Biochemist: Which surface of the target, a bacterial DUF4258 domain-containing protein, does this 84-residue minibinder cover?
Target: MENVKYELSQHALIRLQERKVESAWLEQVITQPEKTEPDPDDPALEHRLAAIAERGYRVLRVVCDPRATPLKIITVHFDRSVKGKL
Starting binder: SLSLEEYVRIGREIIKNAEKYSDEEIARFTVGFIERIAEVEGINFRDLLNRFRDEDGNFKPDPIRVLYVMVRRGEKLLERLRAQ

In silico complex, binder last:
């Protein structure tokens, strides 16, 4: 029953709606990522990735700022370039 | 035209209030920010810009992420310049 602690900007909320990302999928990726990597242009930012079974194992990429408390979600998207490669 | 300091300040405001701006508005601001960064660092504007774009010319994965990166890069650049 423990709540996952994170912060969504209004922009990130809009992205969730536009890209049809359920909050449960976001929470899965941020708590149990299959892959975590630094942002290629700012190593202080993080990308967390996991395949989403409900979406045909498409990979959800979550860009976040782990220095923020709670964790700040910058944006989300389904990344086709890594499909089946996690 | 905006100074590097102004780009950093306004970029922070856009990030804080991102719901008030379209992706197009964020992207246009971010292109100008990249151009100013390139000028100050003495590097090619188009080379820097293209690091952040996908094959379709869109900011990866969207403009807000690139703006975040530019604000932090600008902050570090300003710190370096002030230390001189």

Structural biologist: It covers one side of a helix, the neighbouring strands and an acidic loop. All structures and binding outcomes here are computed predictions, not measurements.

Biochemist: Binder Arg65, in helix 4, forms salt bridges with target Asp39 and Asp41. True or false: R65Y weakens predicted binding.

Structural biologist: True. The variant has no reliable pose, probably because tyrosine cannot balance those negative charges.

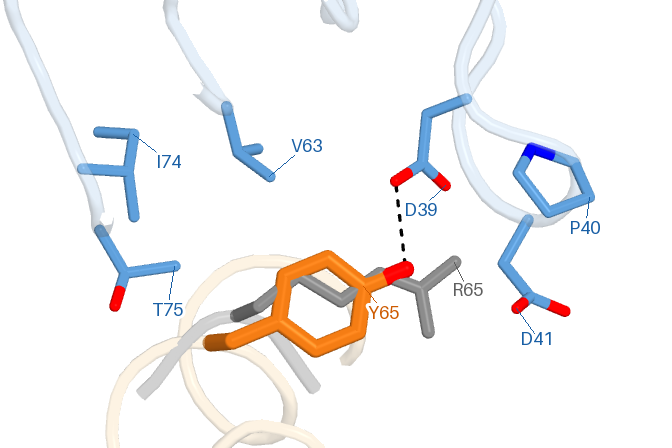
R65Y near target Asp39 and Asp41, with the old side chain gray, the new orange and target residues blue. Only one of the repeated predictions is pictured each time, with dashes for its possible hydrogen bonds; only those that persist from model to model count as bonds in the text.

Biochemist: Binder loop residue Glu19 rests against target Gln10. Is E19D predicted to be favourable or unfavourable?

Structural biologist: Neither. The shorter acid keeps that contact and adds target Ile14, to no evident benefit.

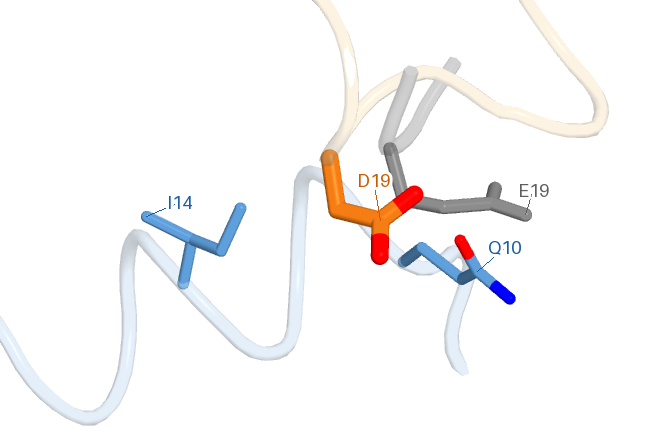
E19D beside target Gln10 and Ile14.

Biochemist: Binder loop residue Asp62 pairs with target Arg15 and Arg19 and hydrogen-bonds to Thr75. With E19D+D62A, is binding predicted to drop?

Structural biologist: Yes, and the pose becomes uncertain. E19D alone looks neutral, so losing the Asp62 carboxylate is the likely cause.

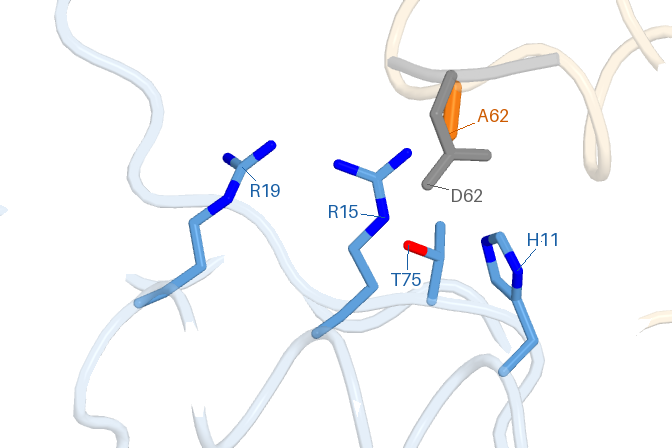
D62A near target Arg15, Arg19 and Thr75.

Biochemist: Binder Ile26 grazes target His11, and binder Ile64 packs against it. Should I prioritize I26Y+I64W?

Structural biologist: Not particularly; predicted binding holds level. Tyr26 still grazes His11. Trp64 adds target Ser9 and Ile74, but binder Asp62 loses its bridge to target Arg19, perhaps cancelling any gain.

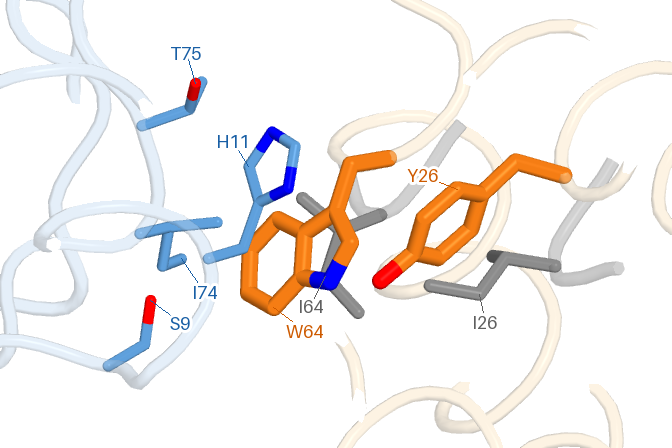
I26Y+I64W with target Ser9, His11 and Ile74.

Biochemist: Binder Lys76, in helix 4, has no lasting target contact. Does K76R leave predicted binding unchanged?

Structural biologist: No, it rises, making this the working design. Arg76 brushes target Asp42, and binder Arg72 now packs there too. Arginine's reach may suit the acidic loop.

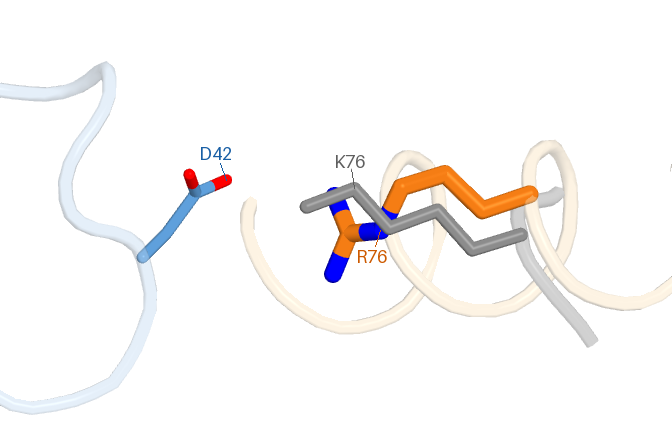
K76R near target Asp42.

Biochemist: Binder Arg51 skims target Asp41, while binder Asp62 engages target Arg15 and Thr75. Classify predicted binding with R51Q+D62N: increased, decreased or unchanged?

Structural biologist: Greatly decreased, with no dependable pose. Both edits remove a charge complementary to the target, so either could be responsible.

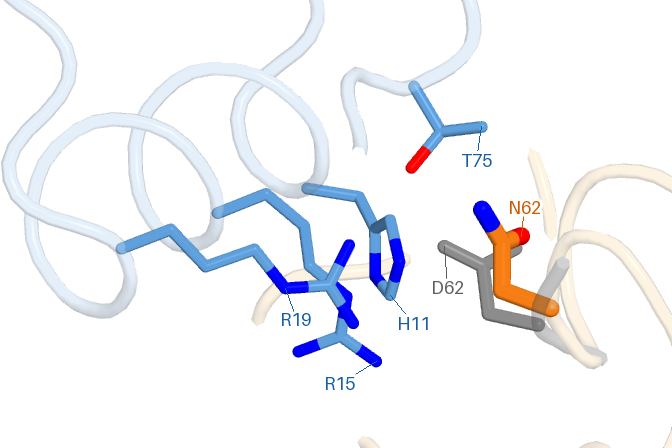
D62N overlaid on the earlier pose, near target Arg15 and Thr75.

Biochemist: Binder Lys16 and Thr30, in helices 1 and 2, make no steady target contacts. True or false: K16E+T30I weakens predicted binding.

Structural biologist: False, it strengthens, and both edits stay. Glu16 lightly touches target Gln10 and Lys72, while Ile30 makes no lasting contact. Reversing the charge near that lysine may help, though neither edit is isolated.

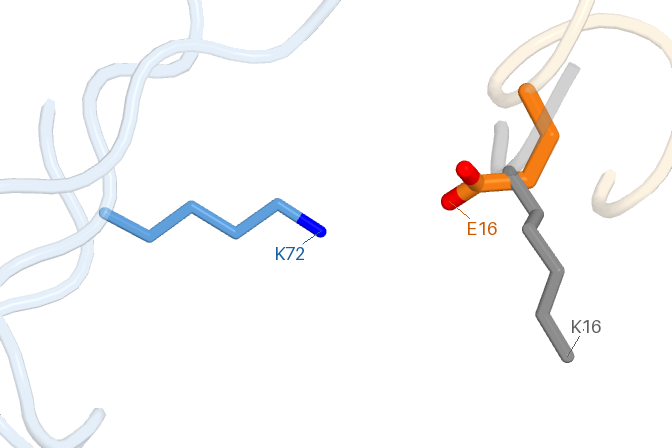
K16E near target Lys72.

Biochemist: Binder Phe33, in helix 2, also lacks steady target contact. Is F33L favourable or unfavourable?

Structural biologist: It looks neutral in the prediction. Leucine stays off the interface too, so phenylalanine remains.

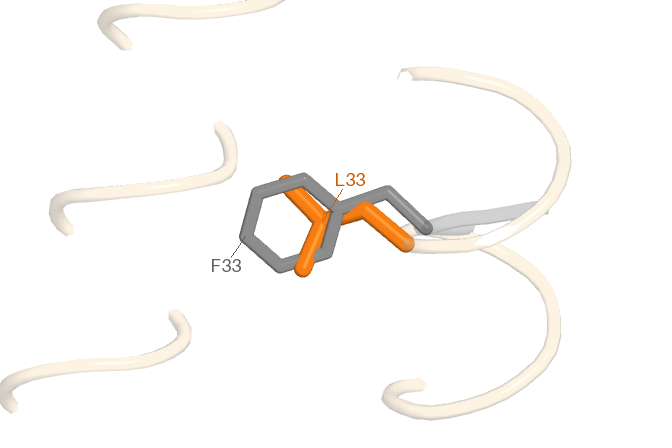
F33L, with no target residue close enough to draw.

Biochemist: Binder Tyr68, in helix 4, packs against target Leu45 and Ile74 and hydrogen-bonds to target Asp65. Assuming Y68R, is binding predicted to drop?

Structural biologist: Yes, steeply, and no convincing pose remains. A charged side chain probably suits that hydrophobic patch poorly.

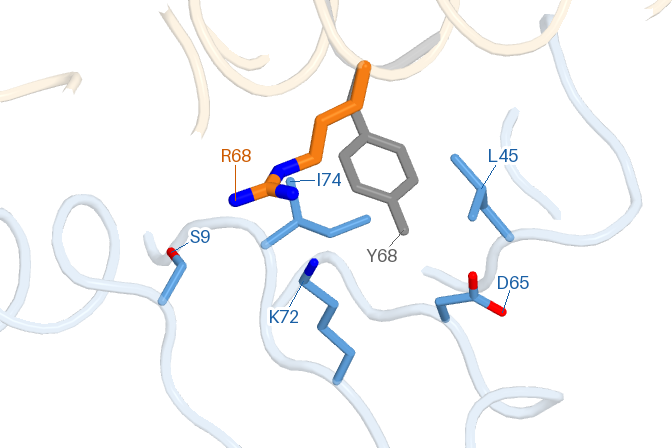
Y68R overlaid on the earlier pose, near target Leu45, Asp65 and Ile74.

Biochemist: Binder loop residue Lys60 holds no steady target contact. Should I prioritize K60Y?

Structural biologist: Yes, predicted binding rises, and it joins the working design. Tyr60 hydrogen-bonds to target Arg61 and Asp79 and lies against the latter, while binder Pro61 gains packing on target Arg61. The ring and hydroxyl seem to extend the interface.

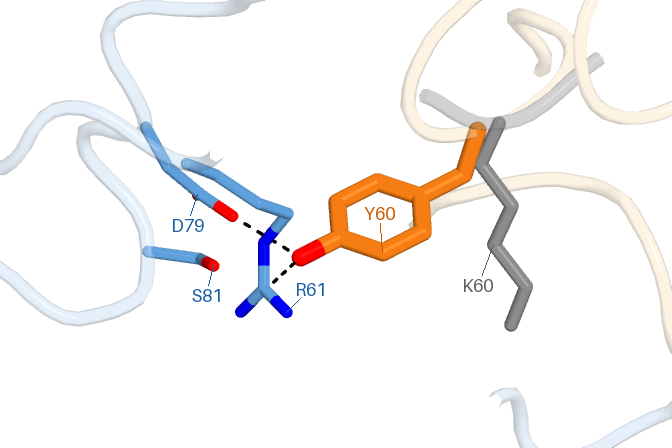
K60Y beside target Arg61 and Asp79.

Biochemist: Binder Arg51, in helix 3, now bridges to target Asp41 and hydrogen-bonds to the backbone of target Pro40. Does R51I leave predicted binding unchanged?

Structural biologist: No, it falls sharply. Isoleucine can make neither bond and only grazes Asp41. Binder Tyr60, Pro61 and Arg72 also lose packing, suggesting that Arg51 steadies the wider interface.

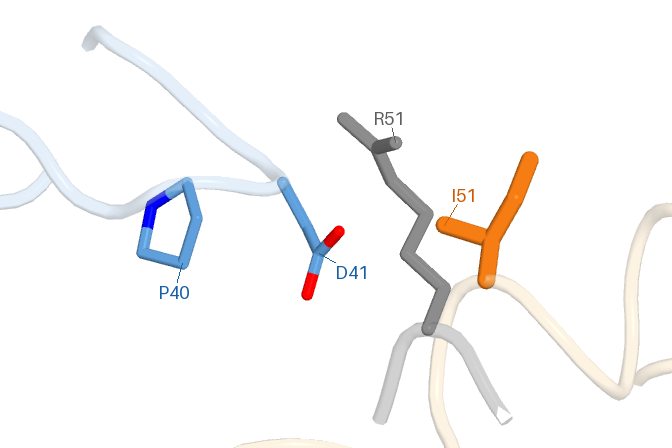
R51I near target Pro40 and Asp41.

Biochemist: Binder Glu19 now just brushes target Gln10 and Ile14, and binder Asp23, in helix 2, pairs with target Arg15. How would you classify predicted binding with E19H+D23E?

Structural biologist: Increased, so both carry forward. His19 hydrogen-bonds to Gln10, and Glu23 keeps the salt bridge. Binder Pro61 gains target His47, while binder Ala18 loses target His11. The new hydrogen bond may help, but credit cannot be divided.

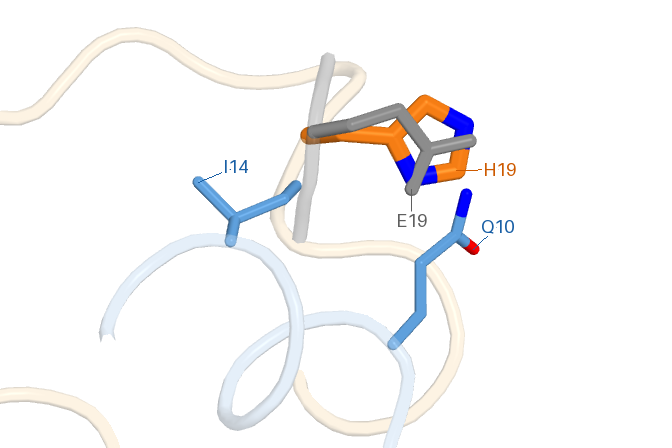
E19H beside target Gln10 and Ile14.

Biochemist: Binder Asp62 hydrogen-bonds to target His11 and Thr75 and pairs with Arg15; binder Val69 packs against target Asp41 and Asp42. True or false: D62E+V69I weakens predicted binding.

Structural biologist: True. Glu62 keeps those bonds, and Ile69 trades Asp41 for target Leu45. Despite some new packing elsewhere, binder Tyr60 and Pro61 lose contacts, so the larger side chains may shift the fit.

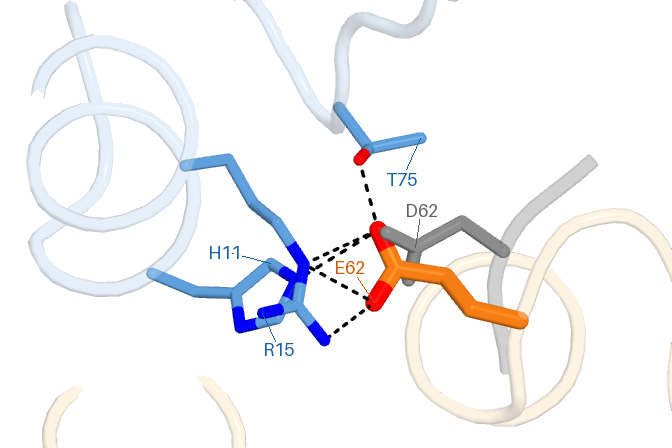
D62E among target His11, Arg15 and Thr75.

Biochemist: At that same binder aspartate, is D62T alone favourable or unfavourable?

Structural biologist: Strongly unfavourable in the prediction, with no trustworthy pose. Threonine can hydrogen-bond, but lacks the charge that target Arg15 appears to need.

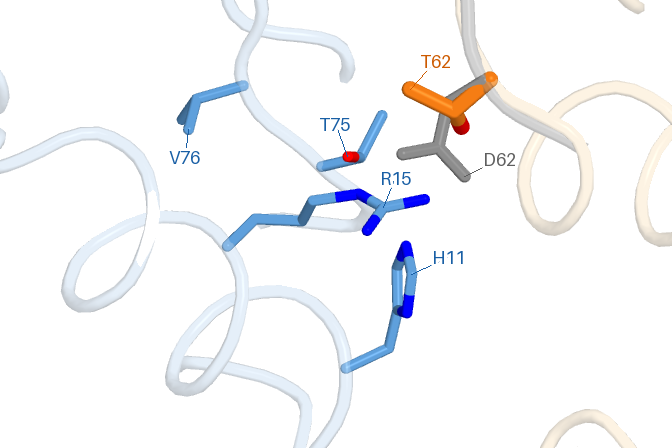
D62T overlaid on the earlier pose, near target His11, Arg15 and Thr75.

Biochemist: Binder Tyr68 covers target Leu45 and Ile74; binder Arg72 pairs with target Asp42, close to the like-charged target Arg67. With Y68G+R72P, is binding predicted to drop?

Structural biologist: Yes, heavily, and the pose is unresolved. The edits remove hydrophobic packing and a positive charge, and both glycine and proline could destabilize helix 4.

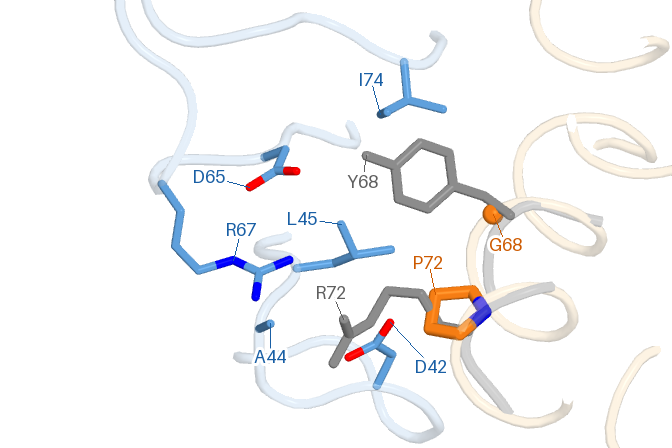
Y68G+R72P overlaid on the earlier pose, near target Asp42, Leu45 and Ile74.

Biochemist: Binder Glu16 now pairs with target Lys72, and binder Glu23 with target Arg15. Should I prioritize E16Q+E23T?

Structural biologist: No, predicted binding falls. Gln16 merely skims target Gln10, Thr23 loses steady contact, and binder Tyr60 and Pro61 lose packing. The two missing salt bridges probably matter, in unknown shares.

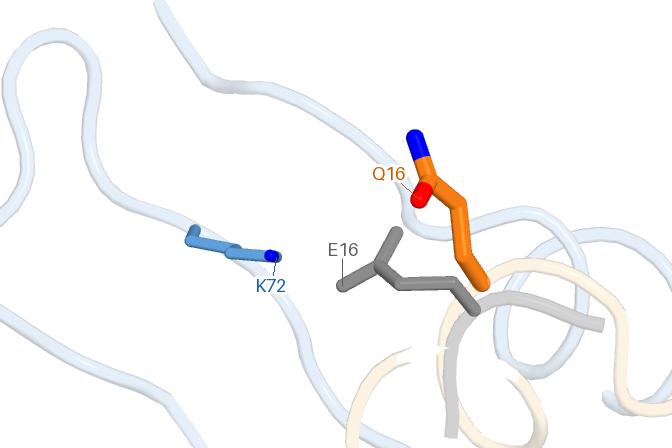
E16Q near target Lys72.

Biochemist: Binder Tyr68 also hydrogen-bonds to target Asp65, and binder Arg72 has its bridge to target Asp42. Does Y68F+R72N leave predicted binding unchanged?

Structural biologist: No, it goes down. Phe68 packs against target Lys72 and Ile74 but loses Leu45 and the hydrogen bond. Asn72 offers Asp42 only a hydrogen bond, and binder Tyr60 and Pro61 lose packing. The lost charge may contribute, but neither edit is isolated.

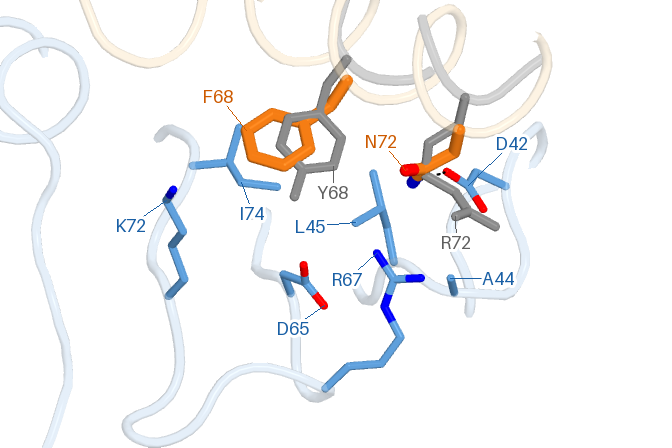
Y68F+R72N near target Asp42, Asp65, Lys72 and Ile74.

Biochemist: In the working design, binder Arg65 bridges target Asp39 and Asp41 and rests on Val63. Classify the predicted effect of R65Y here.

Structural biologist: Binding is greatly decreased. Tyr65 hydrogen-bonds to Asp39 and touches Val63, but both salt bridges vanish, and binder Tyr60 swaps target Arg61 and Asp79 for His77. Again, the charge seems to matter.

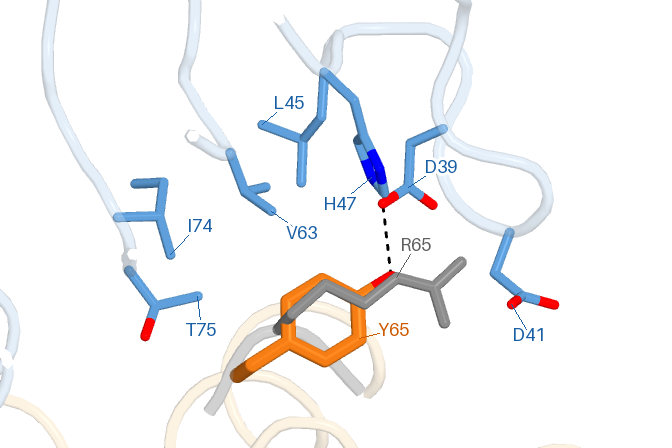
R65Y among target Asp39, Asp41 and Val63.

Biochemist: Binder His19 hydrogen-bonds to target Gln10, and binder Tyr68 contacts target Leu45, Asp65 and Ile74. True or false: H19T+Y68V weakens predicted binding.

Structural biologist: False, it strengthens, and both edits are kept. Thr19 preserves the hydrogen bond and packing, while Val68 retains only Ile74. The ring appears dispensable here, but the contacts don't explain the gain.

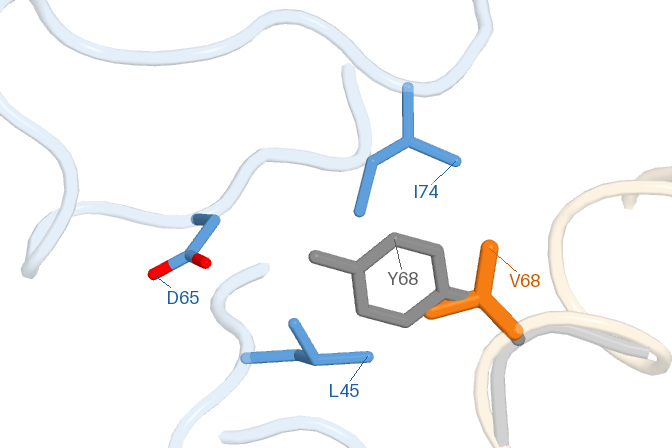
Y68V near target Leu45, Asp65 and Ile74.

Biochemist: Which design is best overall?

Structural biologist: That one, carrying K16E+E19T+D23E+T30I+K60Y+Y68V+K76R. It is predicted to bind far better than the starting binder, with a confidently modelled interface.
Final binder: SLSLEEYVRIGREIIENATKYSEEEIARFIVGFIERIAEVEGINFRDLLNRFRDEDGNFYPDPIRVLVVMVRRGERLLERLRAQ

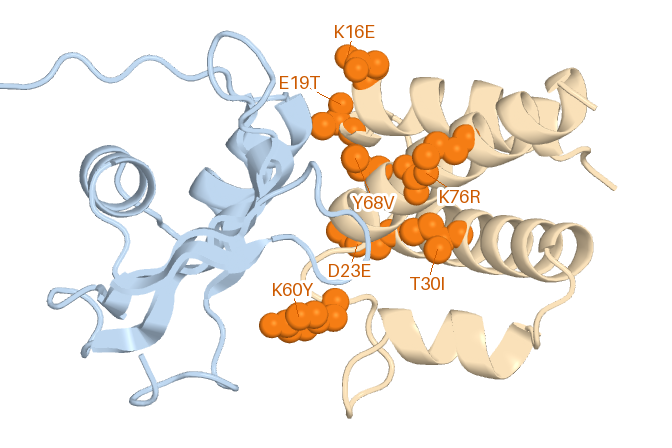
The final complex, with the target pale blue, the binder pale orange and changed side chains as orange spheres.

Biochemist: What does this target want from a binder?

Structural biologist: The predictions favor matched charges. Binder arginines at 51, 65, 72 and 76 meet the target's acidic loop of Asp39, Asp41 and Asp42, with the clearest evidence for 51 and 65. Binder Asp62 sits among target His11, Arg15 and Thr75, while binder glutamates at 16 and 23 pair with target Lys72 and Arg15, respectively.

They also favor binder Tyr60 against target Arg61 and Asp79, a hydrogen-bonding residue at binder position 19 facing target Gln10, and a hydrophobic one at 68, where valine suffices, on target Ile74. Binder Phe52, Pro61, Ile64 and Val69 supply further packing.

They argue against neutralizing the salt bridges, placing arginine at 68, or putting glycine and proline together into helix 4. Even the charge-preserving D62E, paired with V69I, lowers predicted binding, so size probably matters alongside charge.